Q: What surface of the target does this nanobody cover?

A: The target is a heavy metal resistance transcriptional regulator from Thermotoga. The binder covers a mostly helical surface with adjoining strands and loops, where leucines and isoleucines lie among glutamates and basic side chains. All structures and outcomes here are computed rather than measured, so real binding may differ.

Q: The target sequence is: MKLHELFHILSNETRLKILTLLLEKEMCVCQILASIGTTQPNISQHLHVLKNHGIVKSRREDSFVYYSIDERFLEKYPFLITILERARKEYGVKAVNSCSLQNLSNKE

The starting nanobody is: QLQLVESGGGLVQAGGSLRLSCTASGSRRVMGWFRQGPGKEREFVAYILTRKGVTVYADSVKGRFTISRDNAKNTLYLQMNSLKSEDTAVYYCAAGDTVGLYNAVWGKGTRVTVSS

Folding the sequences together gives this model.
Amino acid sequence: MKLHELFHILSNETRLKILTLLLEKEMCVCQILASIGTTQPNISQHLHVLKNHGIVKSRREDSFVYYSIDERFLEKYPFLITILERARKEYGVKAVNSCSLQNLSNKE
Amino acid sequence: QLQLVESGGGLVQAGGSLRLSCTASGSRRVMGWFRQGPGKEREFVAYILTRKGVTVYADSVKGRFTISRDNAKNTLYLQMNSLKSEDTAVYYCAAGDTVGLYNAVWGKGTRVTVSS
């Protein structure tokens, strides 16, 4: 991925907020939505973009899909850690560990 | 089976320093420290990506704590400086294969108490 393509992907505020959450832990879509406060179709679309560019990876456990930052991506672009740490401080988005859907929370 | 043993916890005065150690019987892609304070949920402190030594810190400890690893001894360290009463917790070593340490192997923890 060329550097300008990376910056284009990261220029979206919602995608940056998602990455600041995932910097610390793995999260499902429900947890991300609860933390950021936007609609689920919008969050799923941003996660799709991030996954297609190799920035995040996903795994399935039962009926849940969990997202994490691909560690190889952080190793390739270590300067992003400083940027994401600054973004985390600036946005102040805090991870919410529970979801409105009780079954999703109980499967973690 | 991977096993993690923490040590180095204790009582320390505010402003002081303490170094935690975690001896591991093996390695994983991600190793890190979590803590659980009285009446609080377990929270992220720091992790290290063991292949290239990339480190990530929680905002509350950035600039005060340093995570490091001695590959030869299979030992993970947490140097804690400028300690505050809010740092009082049981500190857990963890090792896993994903960022955020999902399905991680956990140590039993070591208690750190910071007195004012």
């Amino acid at each position: 991925m060329k550097l300008h393509e990376l910056f284009h992907i990261l220029s979206n505020e919602t995608r940056l907020k998602i990455l600041t959450l995932l910097l610390e832990k793995e999260m499902c879509v429900c947890q991300i939505l609860a933390s950021i406060g936007t609609t689920q179709p919008n969050i799923s679309q941003h996660l799709h973009v991030l996954k297609n560019h190799g920035i995040v990876k996903s795994r399935r456990e039962d009926s849940f899909v969990y997202y994490s930052i691909d560690e190889r991506f952080l190793e390739k672009y270590p300067f992003l850690i400083t940027i994401l740490e600054r973004a985390r401080k600036e946005y102040g988005v805090k991870a919410v560990n529970s979801c409105s859907l009780q079954n999703l929370s109980n499967k973690e | 089976q991977l096993q993690l043993v923490e040590s180095g916890g204790g009582l320390v005065q505010a402003g002081g320093s303490l170094r935690l150690s975690c001896t591991a019987s093996g390695s994983r892609r991600v190793m890190g420290w979590f803590r659980q304070g009285p009446g609080k949920e377990r929270e992220f402190v720091a992790y290290i990506l063991t292949r290239k030594g990339v480190t990530v810190y929680a905002d509350s400890v950035k600039g005060r704590f340093t995570i490091s690893r001695d590959n030869a001894k299979n030992t993970l360290y947490l140097q804690m400086n400028s300690l505050k009463s809010e740092d009082t917790a049981v500190y857990y070593c963890a090792a896993g294969d994903t960022v955020g340490l999902y399905n991680a192997v956990w140590g039993k923890g070591t208690r750190v108490t910071v007195s004012s």

Numbering runs sequentially along each chain, not by an antibody scheme. Is the candidate with R29K, in the binder's CDR1, predicted to bind more strongly?

A: No, it appears comparable, so the parent sequence, meaning the best design so far, stays unchanged. Both arginine and lysine form a salt bridge with target E71. Lysine also avoids the nearby positive charge of target K57, without evident benefit.

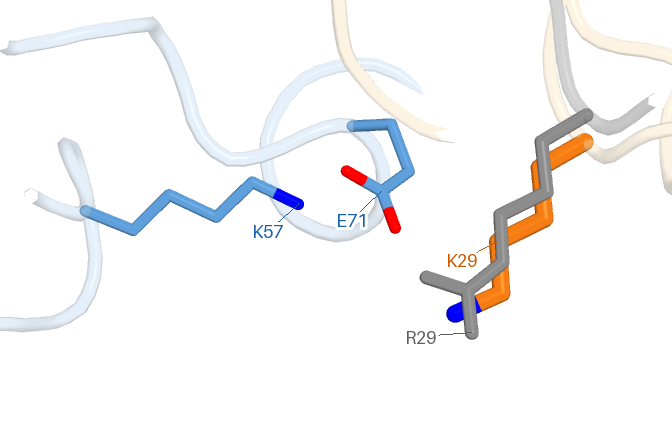
R29K is shown with target K57 and E71, with the old side chain gray, the new one orange and target residues blue. Throughout, dashed lines are the polar contacts of just the one model drawn; the discussion ignores those that don't recur across predictions.

Q: With L49F and T55V, in and beside CDR2, would the binder hold on more firmly?

A: No, far less firmly, according to the prediction. Binder L49 rests against target E71, L74 and E75, while T55 only grazes target I81. The candidate cannot be placed reliably. Phenylalanine may be too bulky, but the two effects cannot be separated.

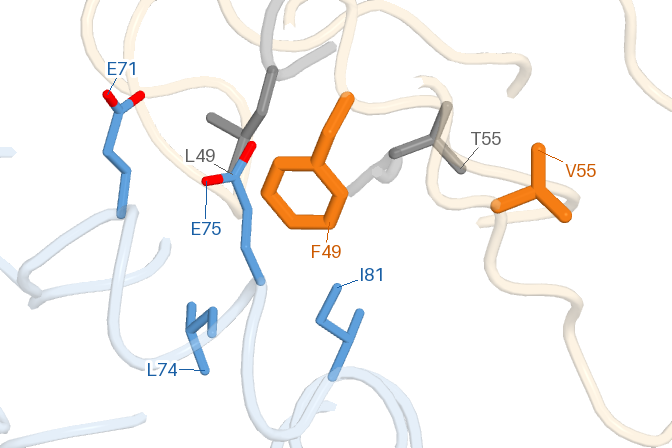
L49F and T55V are shown with target E71, L74, E75 and I81.

Q: Would you keep or drop Y47F, just ahead of CDR2?

A: Drop it; predicted binding suffers badly. Binder Y47 hydrogen-bonds to the backbone of target L23, and with phenylalanine no dependable complex emerges. Since the edit removes only a hydroxyl, that bond is probably an important anchor.

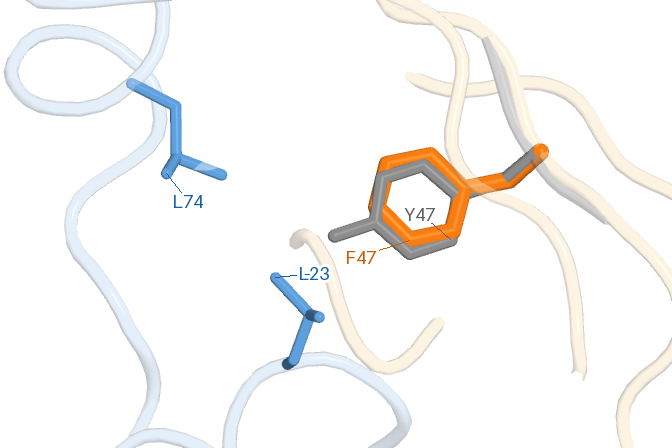
Y47F is laid onto the parent sequence's pose beside target L23 and L74.

Q: Is the candidate with D97S and L101P, both in CDR3, predicted to bind more strongly?

A: No, it appears to bind far more weakly, with no well-defined position on the target. Binder D97 only brushes target K57 and E71, and L101 makes no lasting contact, so the contacts don't explain this. Either edit might disturb the loop's shape.

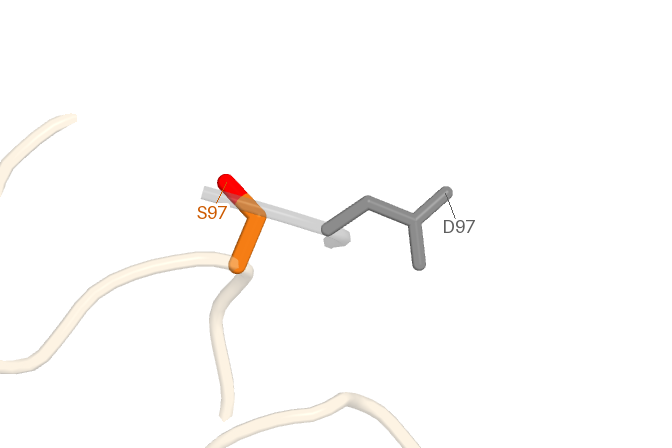
D97S is shown, with no target residue close enough to draw.

Q: Would R51N in CDR2, together with D97K, give a firmer hold?

A: No, the expected hold is much weaker, and the binder's placement becomes uncertain. Binder R51 lies against target E75 and forms a salt bridge that neutral asparagine cannot make. D97K reverses a charge at the same time, so either could be responsible.

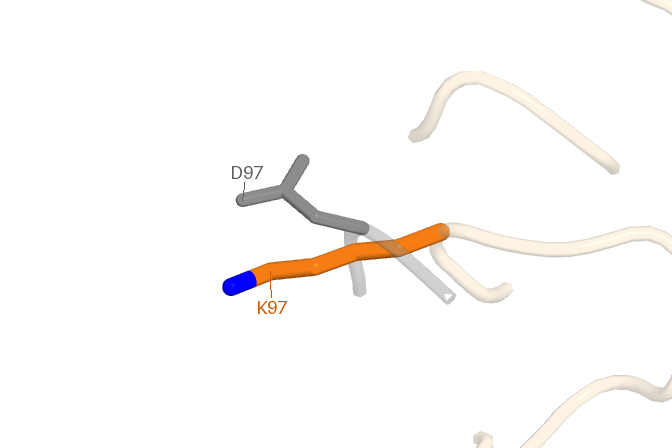
D97K is shown, with no target residue within drawing range.

Q: Would you keep or drop D97Y on its own?

A: Drop it; modelled binding falls sharply, leaving no convincing arrangement on the target. This isolates binder D97 as important despite its faint contacts. Perhaps aspartate helps organize CDR3, which would also fit the serine and lysine candidates.

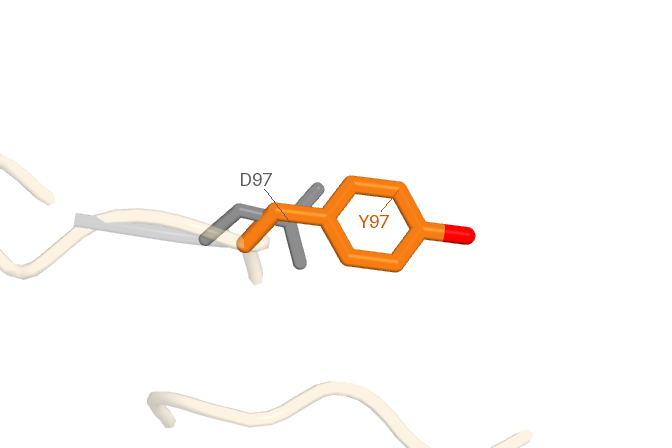
D97Y is laid onto the parent sequence's pose, with no target residue near enough to show.

Q: Is Y102H, further along CDR3, predicted to strengthen binding?

A: Yes, it appears to bind more strongly, and it becomes the parent sequence. Tyrosine sits against target E26 and R59 and hydrogen-bonds to target R59 and E61. Histidine keeps all of that and adds a hydrogen bond to E26. Its smaller ring, able to donate and accept hydrogen bonds, may suit this patch of mixed charge.

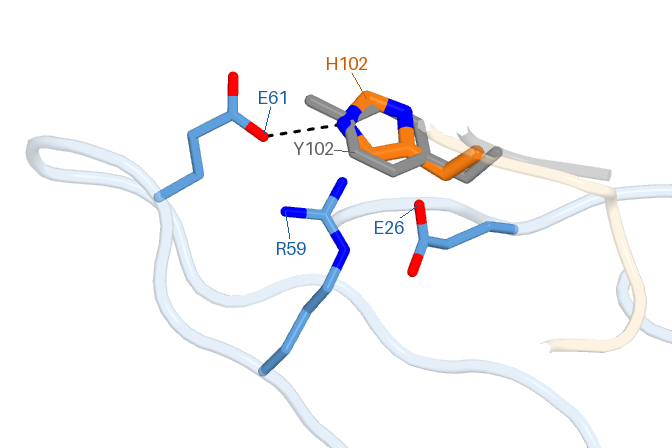
Y102H is shown with target E26, R59 and E61.

Q: With binder H102 in place, would R29K make the hold firmer?

A: No, it is predicted to be less firm, so arginine stays. As before, lysine retains the salt bridge to target E71 and avoids target K57. These contacts don't account for the different outcome.

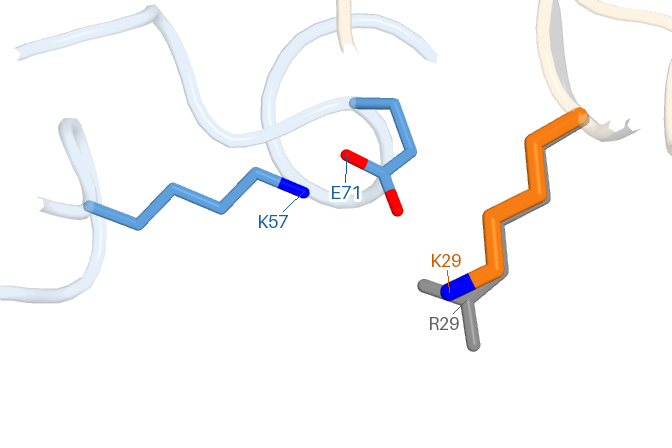
R29K is shown beside target K57 and E71.

Q: Would you keep or drop L49K?

A: Drop it; computed binding is far worse, with no trustworthy fit. Target E71 and E75 might seem to invite a positive charge, but binder L49 also touches target L74. Taken with the phenylalanine candidate, this suggests a need for a moderately sized hydrophobic side chain.

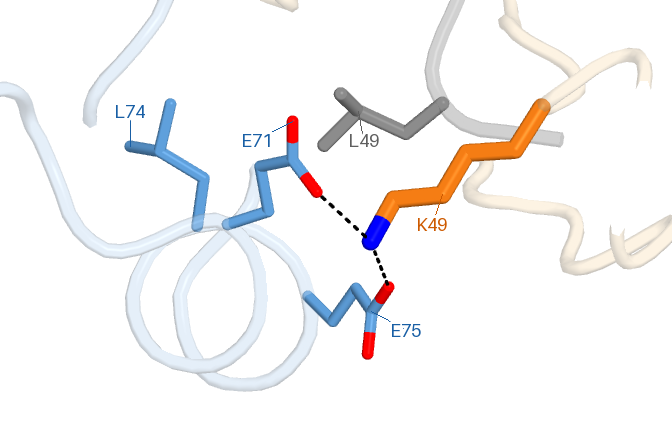
L49K is shown with target E71, L74 and E75.

Q: Is the candidate with H102S and N103P predicted to bind more strongly?

A: Yes, it appears stronger, and both edits enter the parent sequence. The contacts don't show why. Serine gives up histidine's hydrogen bonds and only skims target E26 and R59. Binder N103 lightly touches target R59 and E61, whereas proline has no consistent partner. Proline may stiffen the loop helpfully, but neither edit can take sole credit.

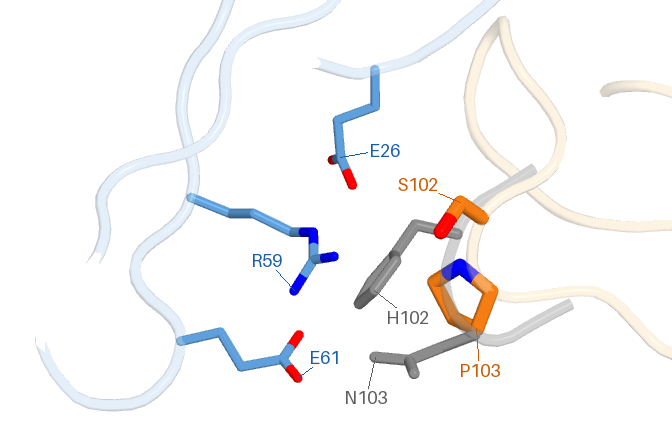
H102S and N103P are shown with target E26, R59 and E61.

Q: With R29P and S102Y, would the binder hold on more firmly?

A: No, far less firmly in the prediction. Proline loses the salt bridge to target E71 and scarcely reaches it, while tyrosine settles against target R59 more fully than serine does. The lost charge, a constrained CDR1 or the bulkier CDR3 side chain could each contribute.

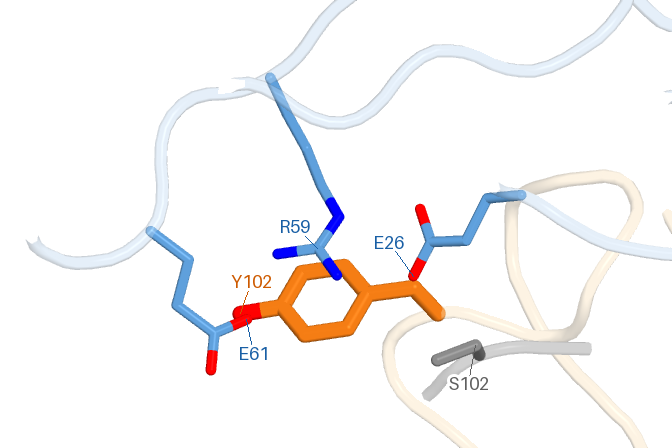
S102Y is shown with target E26, R59 and E61.

Q: Would you keep or drop V56R, just past CDR2, paired with V99H in CDR3?

A: Drop the pair; expected binding suffers greatly, and no clear docking remains. Binder V56 nestles against target L23 and I81, and V99 against target E71. Arginine seems ill suited to that hydrophobic pair, though the larger, more polar histidine may also hurt.

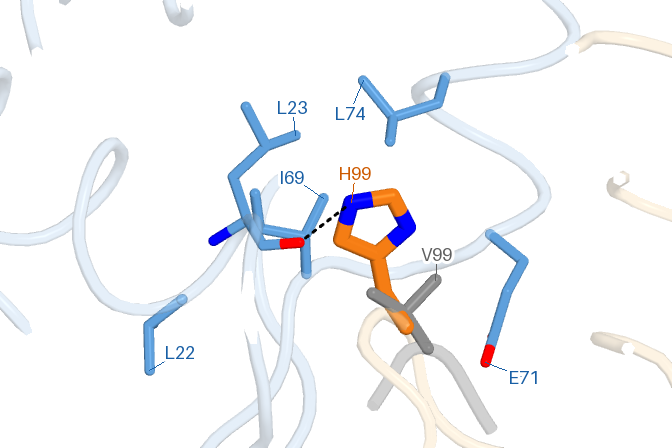
V99H is shown with target L22, L23, I69, E71 and L74.

Q: Is R29K combined with S102G predicted to bind more strongly?

A: Yes, it appears to, and this becomes the parent sequence. Lysine keeps the salt bridge to target E71, though it sits near target K57, and glycine just grazes target E26. Elsewhere, binder V99 gains contact with target L74, and binder P103 with target R59. Glycine may let CDR3 settle closer, since R29K alone brings no gain in earlier candidates, but S102G is not isolated.

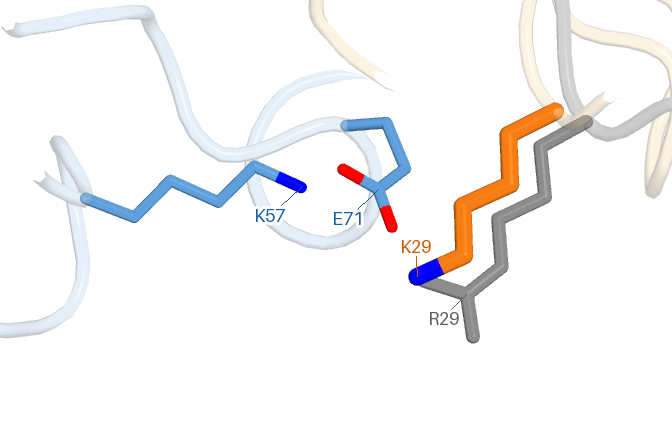
R29K is shown near target K57 and E71.

Q: Would V99I give a firmer hold?

A: No, the modelled hold is about as firm as before, so valine stays. Both side chains meet target I69, E71 and L74. With isoleucine, binder L49 loses contact with target L74, so the extra carbon may merely redistribute the packing.

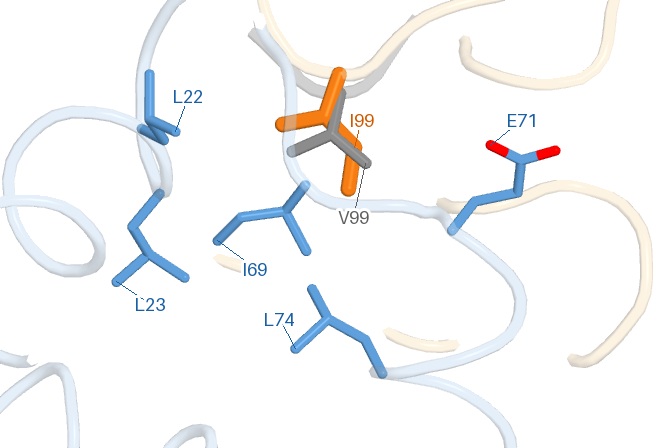
V99I is shown with target L22, L23, I69, E71 and L74.

Q: Would you keep or drop K29H?

A: Drop it; predicted binding suffers. The salt bridge to target E71 dwindles to a glancing touch. Histidine is shorter and mostly neutral, and escaping the charge of target K57 apparently doesn't compensate.

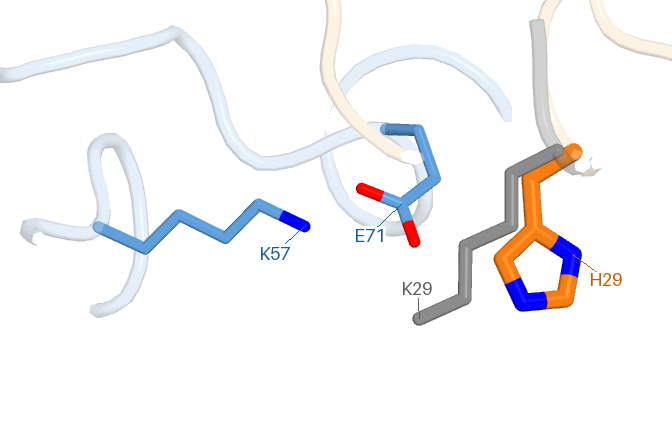
K29H is shown with target K57 and E71.

Q: Is the candidate with Y47K and the CDR3 edit T98S predicted to bind more strongly?

A: No, it appears to bind more weakly, so neither edit is kept. Lysine preserves the hydrogen bond to the backbone of target L23, and also bonds to the backbone of target E24 and leans on that residue. Serine trades threonine's contact with target E26 for a hydrogen bond to target S68, and binder D59 gains contact with target K89. These additions don't explain the decline; partly burying a charge or losing threonine's packing might.

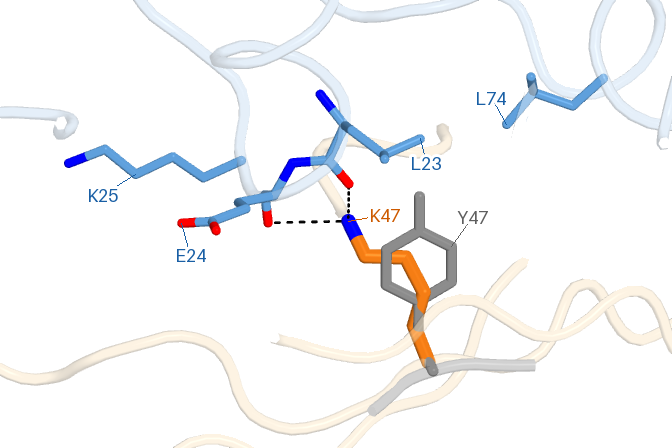
Y47K is shown with target L23, E24, K25 and L74.

Q: Which design comes out best overall?

A: The one carrying R29K, Y102G and N103P relative to the start. It is predicted to bind far better, with a confidently modelled interface.

Its sequence is: QLQLVESGGGLVQAGGSLRLSCTASGSRKVMGWFRQGPGKEREFVAYILTRKGVTVYADSVKGRFTISRDNAKNTLYLQMNSLKSEDTAVYYCAAGDTVGLGPAVWGKGTRVTVSS

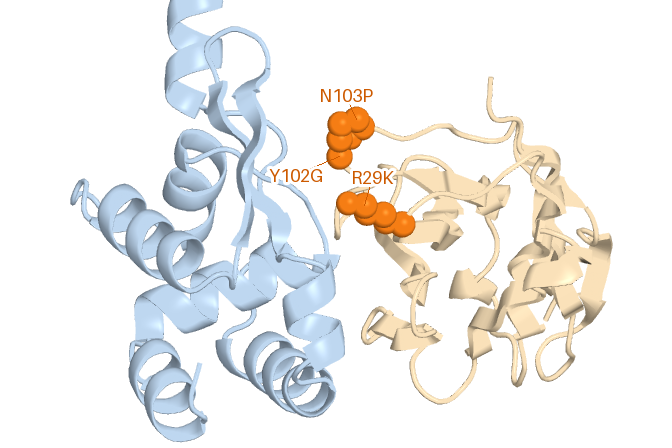
The whole final complex is shown with the target pale blue, the binder pale orange and side chains that differ from the start as orange spheres.

Q: What does this target want from a binder?

A: The predictions favor modest hydrophobic side chains, binder L49, V56 and V99, against the patch formed by target L23, I69, L74 and I81, with binder Y47 bonding to the backbone of target L23. Around them, charges pair up: lysine or arginine at binder position 29 with target E71, binder R51 with target E75, binder D59 with target R88, and binder K62 with target E85, although no edit tests the last two.

In CDR3, they favor keeping D97 and combining glycine at 102 with proline at 103, which suggests that loop shape matters more there than extra hydrogen bonds. They argue against removing the binder's hydroxyl at 47 or its positive charge at 29, replacing its aspartate at 97, or putting lysine at 49. Less certainly, because those edits come in pairs, they also disfavor an aromatic ring at 49 and large polar side chains at 56 and 99.